User: The target is a MarR family transcriptional regulator from Halobacteriales.

Target sequence: MASNSTGTPRLPPLAQDSLDALSAALPVNESFNYDHAYTILADEEDLSQPAADDIIERLLLRGHLYEVDGELRLTEWAQASE

Starting minibinder sequence: SNPFLVEALFEVQRSILIAVRGAPKAEDPKAAEQELQALFARQRELMVQMSEEDVEIVLDRLLNEGYIFPDLAENMMNYYKLVKREAAQ

Computed backbone of the complex, before any changes:
């Protein structure tokens, strides 16, 4: 089977839209708490808190976010995608 | 092609990925953040010296060894292009 970038999984569209919403709403190089992220995702993507939590966990797993001292940050890779 | 820069960037990017994974459990969160900032700075210093082809070798290796998924690899390539663009000013 041939493989290329079209056969390689990207972030699911909802997760990508969520990352874009967080990147647009949040200051570069500053931490934010989970409640702030939940509010942004509820406002911008109509996500319930459990759905937002699943997406945040996916973004953490995939390296677009990281957590220090109980707060979240965008990685520099995520900030540079713009 | 510069195999020494390829190995160095691979090690730095792997270290960043390990550090972000360890950051939630850090006993000293300020030190953990400072370490991450230093690692990103080293990544930029290496990337400035590297060709796109050599960066692709590093990213392919991280992908094949299971450290990253394709969406992060794409973002890491975009970050390299940003670093190169800024260095050319």

All structures and binding outcomes here are computed predictions, not measurements.

Comment on whether changing the binder's aspartate 71 to leucine favours or disfavours binding.

Advisor: It is predicted to disfavour binding strongly. Asp71, in binder helix 4, forms a salt bridge with target Arg62, hydrogen-bonds to target His64 and rests against target Arg10 and Leu11. Leucine can make neither polar interaction, which may be why the variant cannot be placed reliably on the target.

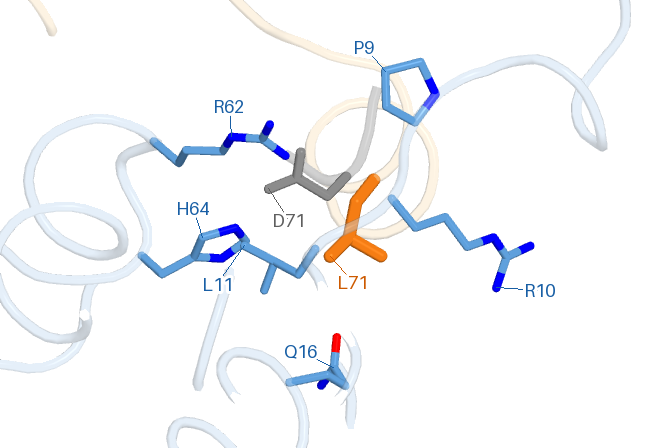
Aspartate 71 to leucine, overlaid on the earlier pose, with the old side chain grey, the new one orange and target residues, including Arg62 and His64, blue. Throughout, dashed lines are the polar contacts of just the one model drawn; the description keeps to bonds found in a majority of the models.

User: Evaluate the effect on affinity of aspartate 71 to threonine.

Advisor: Predicted affinity falls sharply, again with no dependable binding arrangement. Threonine is polar but uncharged, so its hydroxyl is probably a poor substitute for a carboxylate beside target Arg62.

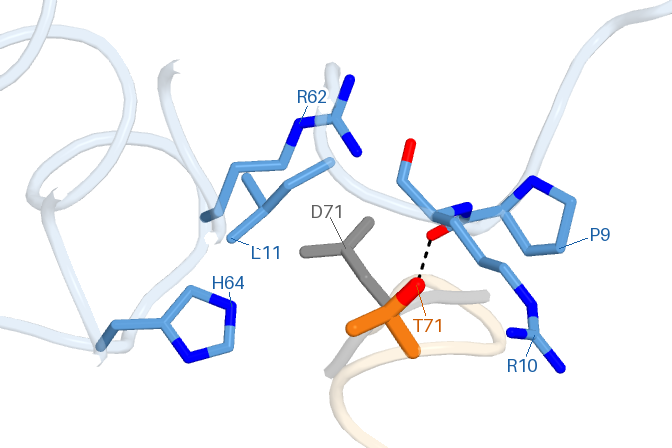
Aspartate 71 to threonine, with target Leu11, Arg62 and His64.

User: Should alanine 23 to asparagine be considered a downgrade from the best design so far?

Advisor: Yes, a predicted downgrade. Ala23, in binder helix 1, grazes target Glu67 and Val68, while asparagine keeps no lasting contact. Such faint contacts do not really explain the loss.

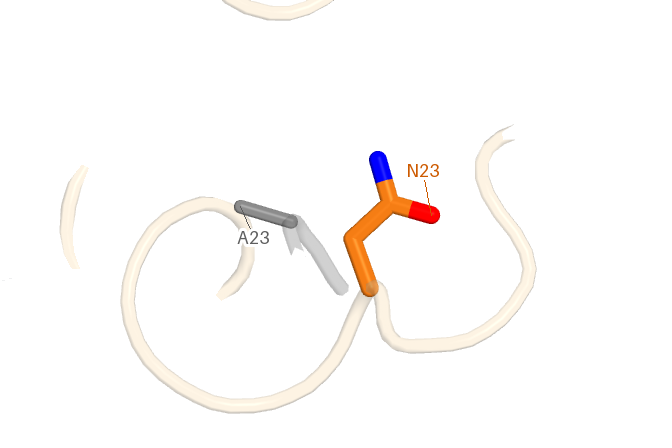
Alanine 23 to asparagine, with the old binder overlaid on the new pose and no target residue close enough to draw.

User: Does aspartate 71 to serine favour or disfavour binding?

Advisor: It disfavours predicted binding, so the starting design remains the best so far. Serine only brushes target Leu11 and His64, and the missing salt bridge and hydrogen bond are the likely cost. Elsewhere, binder Phe40 gains contact with target Tyr66, while binder Leu17 loses target Trp77.

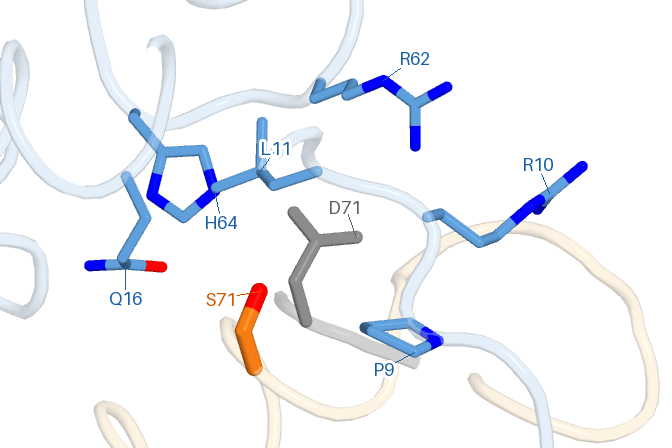
Aspartate 71 to serine, with target Leu11, Arg62 and His64.

User: How does valine 20 to isoleucine affect affinity?

Advisor: Predicted affinity increases, and the edit is carried forward. Val20, in binder helix 1, lies against Tyr66 on a target strand. Isoleucine keeps that contact and, in this model, also reaches Trp77 on a target helix. Its extra carbon plausibly fills space between the two aromatic rings.

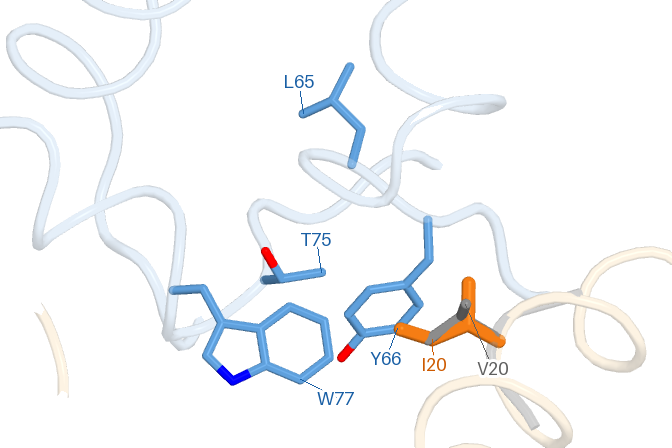
Valine 20 to isoleucine, with target Tyr66, Thr75 and Trp77.

User: Is tyrosine 79 to leucine a downgrade from the best design so far?

Advisor: No, it is a large predicted upgrade, and it is kept. Tyr79, in binder helix 4, hydrogen-bonds to target Glu76 and presses against that residue, Trp77 and Ala80. Leucine retains only the latter two contacts, while binder Phe69 gains one with target Pro9. A smaller aliphatic side chain may fit this nonpolar patch well enough to outweigh the lost hydrogen bond.

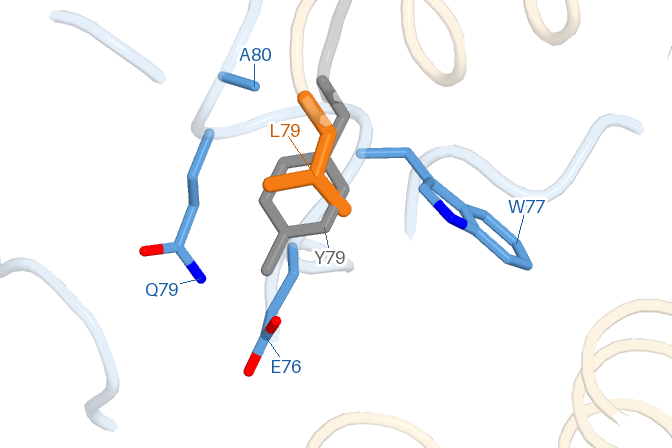
Tyrosine 79 to leucine, with target Glu76, Trp77 and Ala80.

User: Comment on whether valine 12 to threonine favours or disfavours binding.

Advisor: It is predicted to do neither, and is not kept. At this position in binder helix 1, neither side chain makes sustained contact with the target, so trading a methyl for a hydroxyl probably leaves the interface alone.

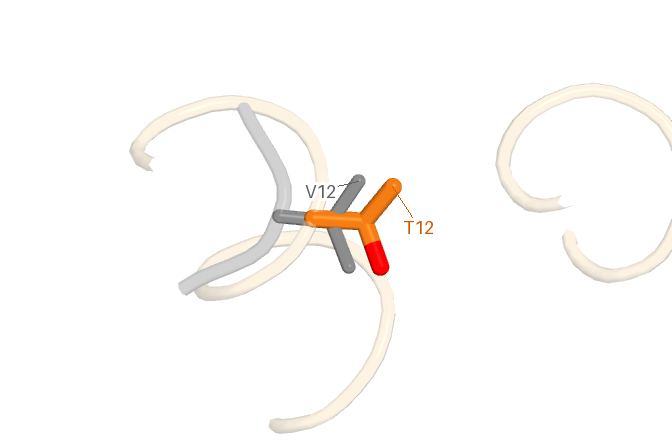
Valine 12 to threonine, with no target residue near enough to show.

User: Evaluate the effect of phenylalanine 69 to glutamate on affinity.

Advisor: Computed affinity decreases. Phe69, in a binder loop, lies against target Thr8, Pro9 and Arg62. Glutamate touches only the arginine and forms no salt bridge despite its opposite charge. The ring's broad surface seems more useful against these target loops.

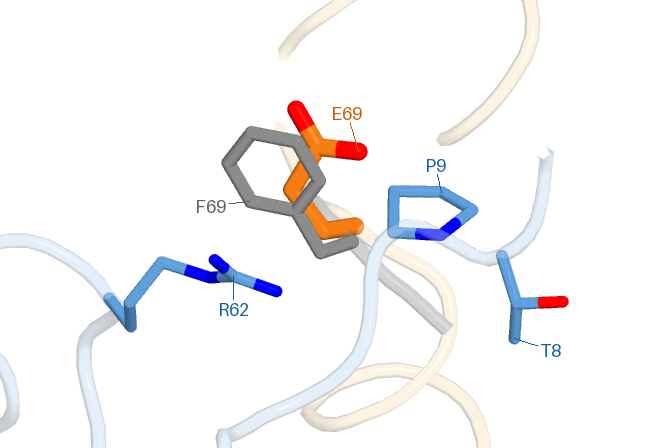
Phenylalanine 69 to glutamate, with target Thr8, Pro9 and Arg62.

User: Would glutamate 33 to lysine count as a downgrade?

Advisor: Yes, a large predicted downgrade. Glu33, in binder helix 2, hydrogen-bonds to target Tyr66 and forms a salt bridge with target Arg73. With lysine, no trustworthy placement of the binder emerges. Reversing the charge probably turns attraction to that arginine into repulsion.

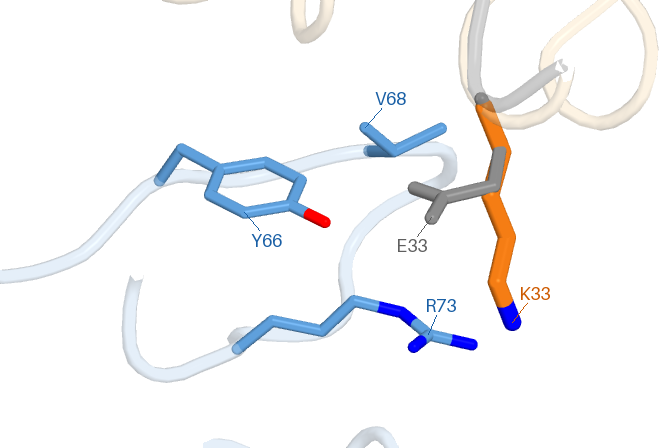
Glutamate 33 to lysine, overlaid on the earlier pose, with target Tyr66, Val68 and Arg73.

User: Does methionine 76 to isoleucine favour or disfavour binding?

Advisor: It disfavours binding in the model. Both side chains meet target Trp77 from binder helix 4. The binder gains some packing on target Trp77 and Tyr66, but its Gln43 loses a hydrogen bond to that tryptophan and its Leu72 leaves target Gly63. Branched isoleucine may settle around the ring less easily than flexible methionine.

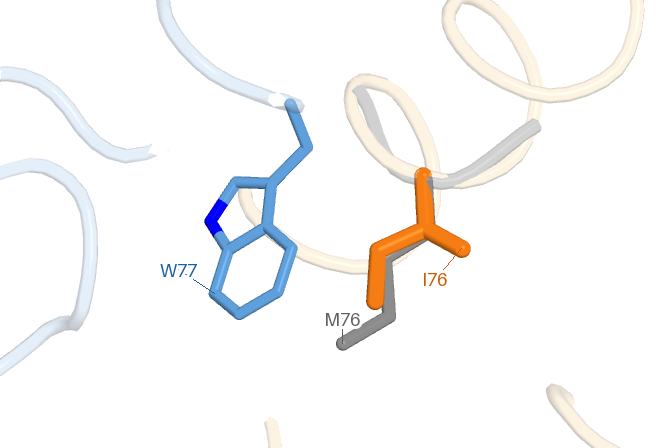
Methionine 76 to isoleucine, with target Trp77.

User: What does proline 24 to arginine do to affinity?

Advisor: It has no discernible effect on predicted affinity, so proline stays. Pro24, in a binder loop, only skims target Glu67. Arginine forms salt bridges with target Glu57 and Glu67, a hydrogen bond to target Tyr34 and a backbone-to-backbone hydrogen bond with target Glu67. The cost of ordering a long, charged side chain and stripping away its water may cancel these gains.

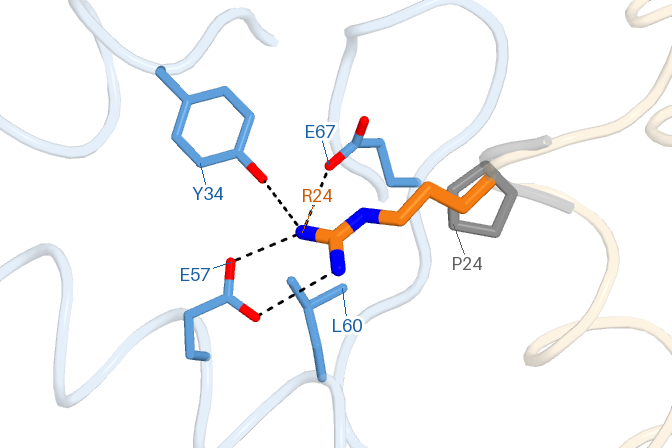
Proline 24 to arginine, with target Tyr34, Glu57 and Glu67.

User: Should leucine 72 to glutamine be considered a downgrade?

Advisor: Yes, the predicted loss is large. Leu72, in binder helix 4, nestles against target Gly63, His64 and Trp77. Glutamine instead contacts target Arg62, hydrogen-bonding to its backbone. Among other shifts, binder Gln43 loses its hold on target Trp77. A polar amide appears unable to replace leucine's nonpolar packing here.

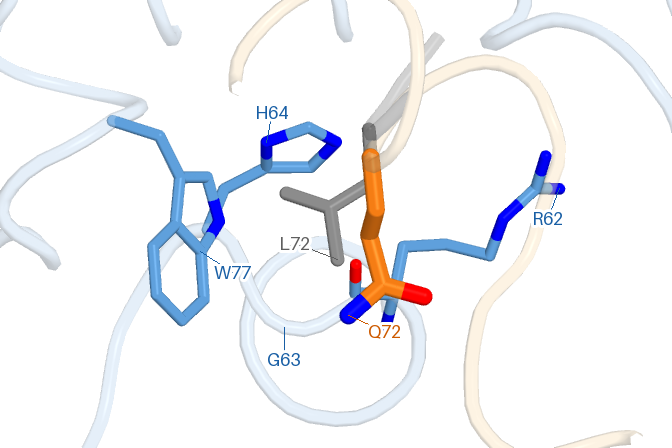
Leucine 72 to glutamine, with target Arg62, Gly63, His64 and Trp77.

User: Comment on whether asparagine 75 to valine favours or disfavours binding.

Advisor: It is expected to disfavour binding strongly. Asn75, in binder helix 4, touches target Trp77; valine keeps that contact and adds target Ser81. However, binder Gln43 loses its hydrogen bond to the tryptophan, and binder Leu72 parts from target Gly63. Asparagine hydrogen-bonds to target His64 in some models, though not in the best design so far, so its polarity may matter.

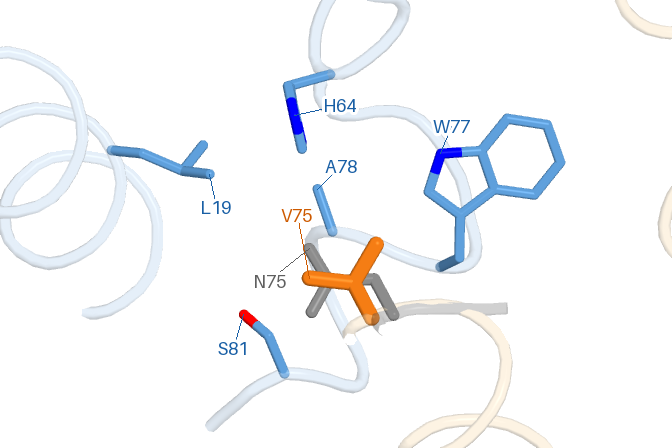
Asparagine 75 to valine, with target His64, Trp77 and Ser81.

User: Evaluate the effect of leucine 36 to isoleucine on affinity.

Advisor: Modelled affinity increases, making this the best design so far. Both side chains sit against target Tyr66 from binder helix 2. The different branching might suit the ring better, but the contacts reveal no cause.

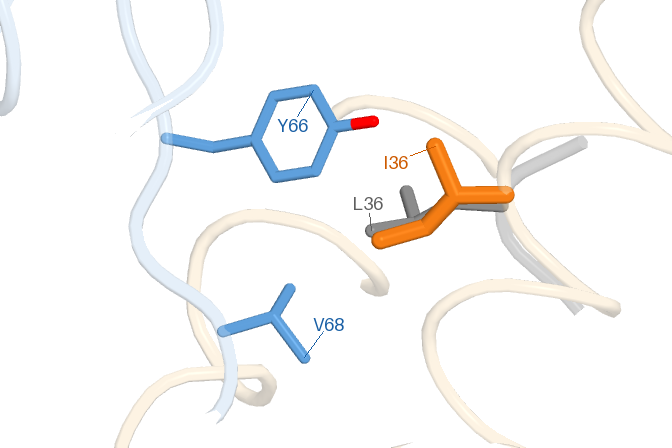
Leucine 36 to isoleucine, with target Tyr66 and Val68.

User: Is isoleucine 20 to lysine a downgrade from that design?

Advisor: Yes, a steep one in the predictions. Lysine preserves isoleucine's contact with target Tyr66 and adds hydrogen bonds to target Thr75 and the backbone of target Gly63. Among the changes nearby, binder Phe40 trades target Trp77 for Tyr66. The new bonds probably fail to repay the cost of burying a charge between aromatic rings.

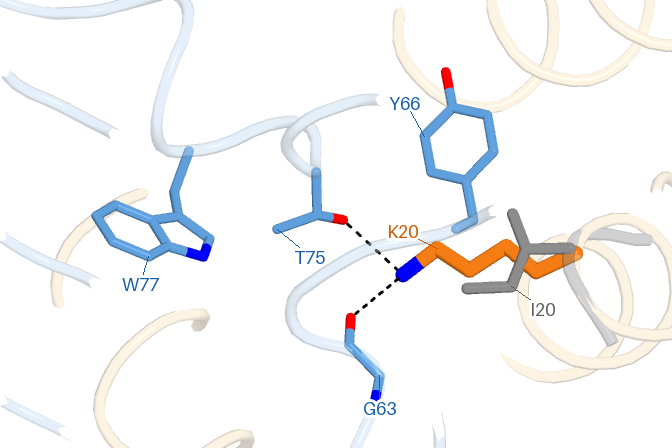
Isoleucine 20 to lysine, with target Gly63, Tyr66, Thr75 and Trp77.

User: Does asparagine 78 to glycine favour or disfavour binding?

Advisor: Neither, by prediction, and asparagine stays. Asn78, in binder helix 4, leans on target Ala80, which glycine hardly reaches. Meanwhile, binder Asn75 gains a hydrogen bond to target His64. The weakened contact seems either minor or compensated.

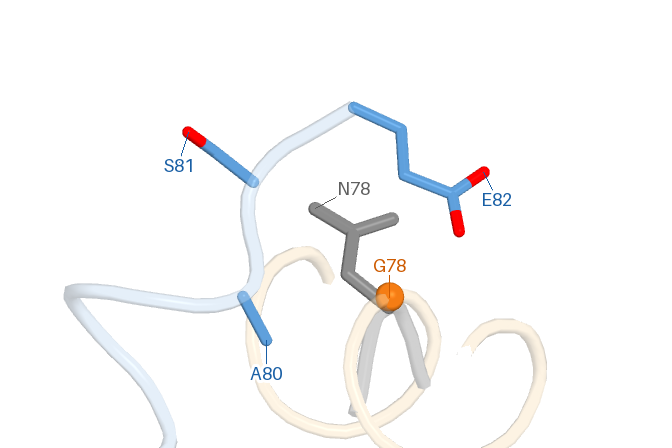
Asparagine 78 to glycine, with target Ala80, Ser81 and Glu82.

User: How does leucine 79 to valine affect affinity?

Advisor: Predicted affinity is essentially unchanged, so leucine is retained. Valine keeps the contact with target Trp77 but loses target Ala80, which binder Leu82 picks up. Together with the tyrosine comparison, this suggests that the position suits a modest aliphatic side chain, with some freedom of shape.

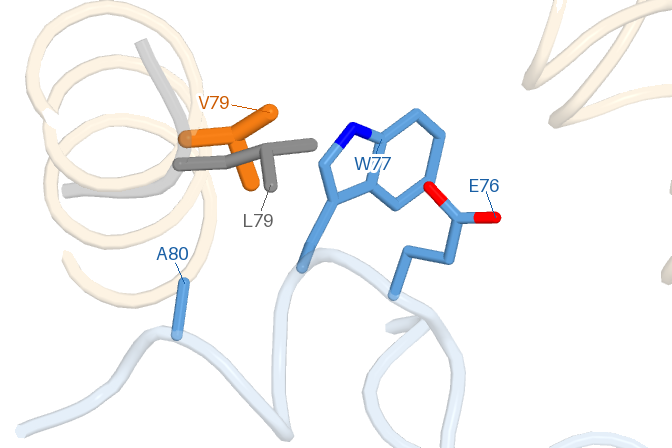
Leucine 79 to valine, with target Glu76, Trp77 and Ala80.

User: Would asparagine 75 to isoleucine be a downgrade?

Advisor: Yes, a large predicted downgrade. Both side chains touch target Trp77 and Ser81. Binder Arg44 gains contact with target Glu76, but binder Asp71 and Asn78 lose their packing against target His64 and Ala80, respectively. As in the trial of valine here, a nonpolar side chain branched near the backbone seems to unsettle its neighbours.

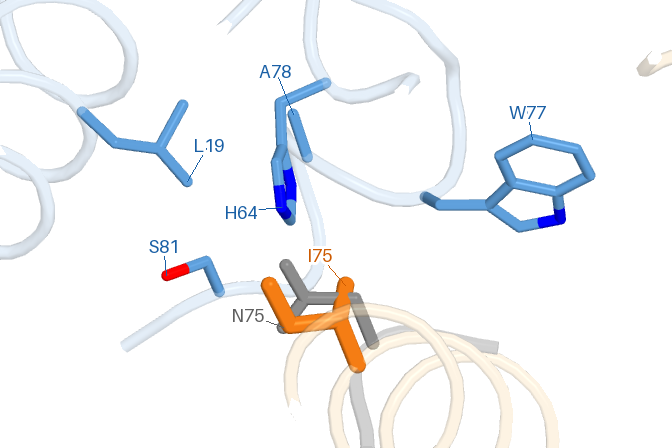
Asparagine 75 to isoleucine, with target His64, Trp77 and Ser81.

User: Comment on whether alanine 32 to methionine favours or disfavours binding.

Advisor: It does neither in the model, and is not carried forward. Neither side chain engages the target consistently from this spot in binder helix 2, which probably explains the indifference. Binder Asn75 gains a hydrogen bond to target His64 without evident benefit.

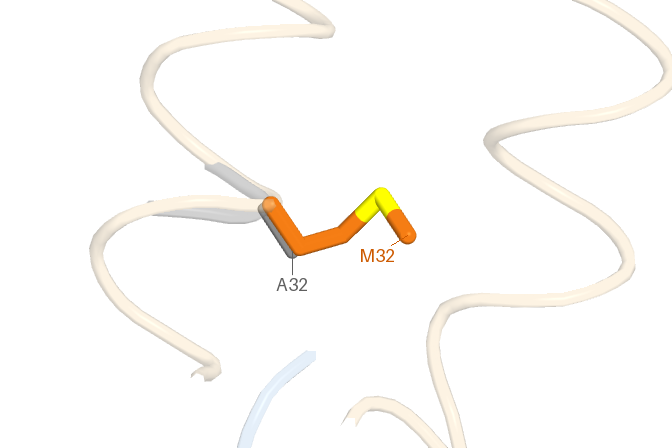
Alanine 32 to methionine, with no target residue close enough to draw.

User: Which design is best overall, and what does this target want from a binder?

Advisor: The best design combines valine 20 to isoleucine, leucine 36 to isoleucine and tyrosine 79 to leucine. It is predicted to bind far better than the start, with a confidently modelled interface.

Its sequence is: SNPFLVEALFEVQRSILIAIRGAPKAEDPKAAEQEIQALFARQRELMVQMSEEDVEIVLDRLLNEGYIFPDLAENMMNLYKLVKREAAQ

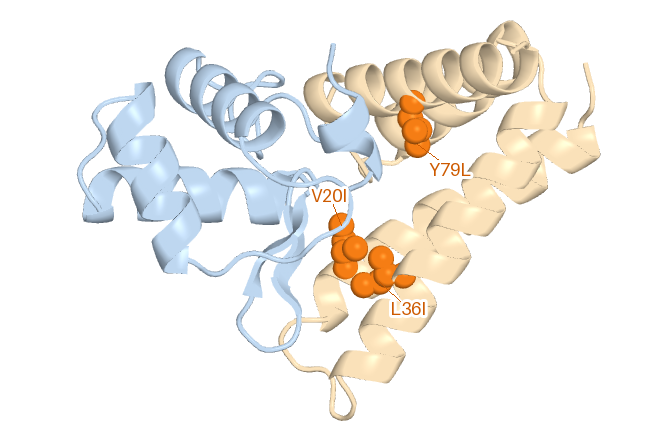
The whole final complex, with the target pale blue, the binder pale orange and side chains that differ from the start as orange spheres.

The predictions favour nonpolar packing around target Tyr66 and Trp77. On the binder, that means isoleucine at 20 and 36, leucine at 72, methionine at 76 and leucine or valine at 79. Binder Ile16, Leu17, Phe40 and Gln43 also meet the tryptophan, though no trial edits them.

Around that core, they favour acidic side chains facing the target's arginines: binder Glu33 for target Arg73, and binder Asp71 for target Arg62 and nearby His64. They also prefer the binder's aromatic Phe69 to glutamate, and its small Ala23 to asparagine.

They argue against removing the binder's charge at 71 or reversing it at 33, placing lysine at 20 or glutamine at 72, and replacing its Asn75 with valine or isoleucine. Extra polar contacts alone, as at binder position 24, need not improve predicted binding; the gains here come from well-fitted aliphatic side chains against the target's two aromatic residues.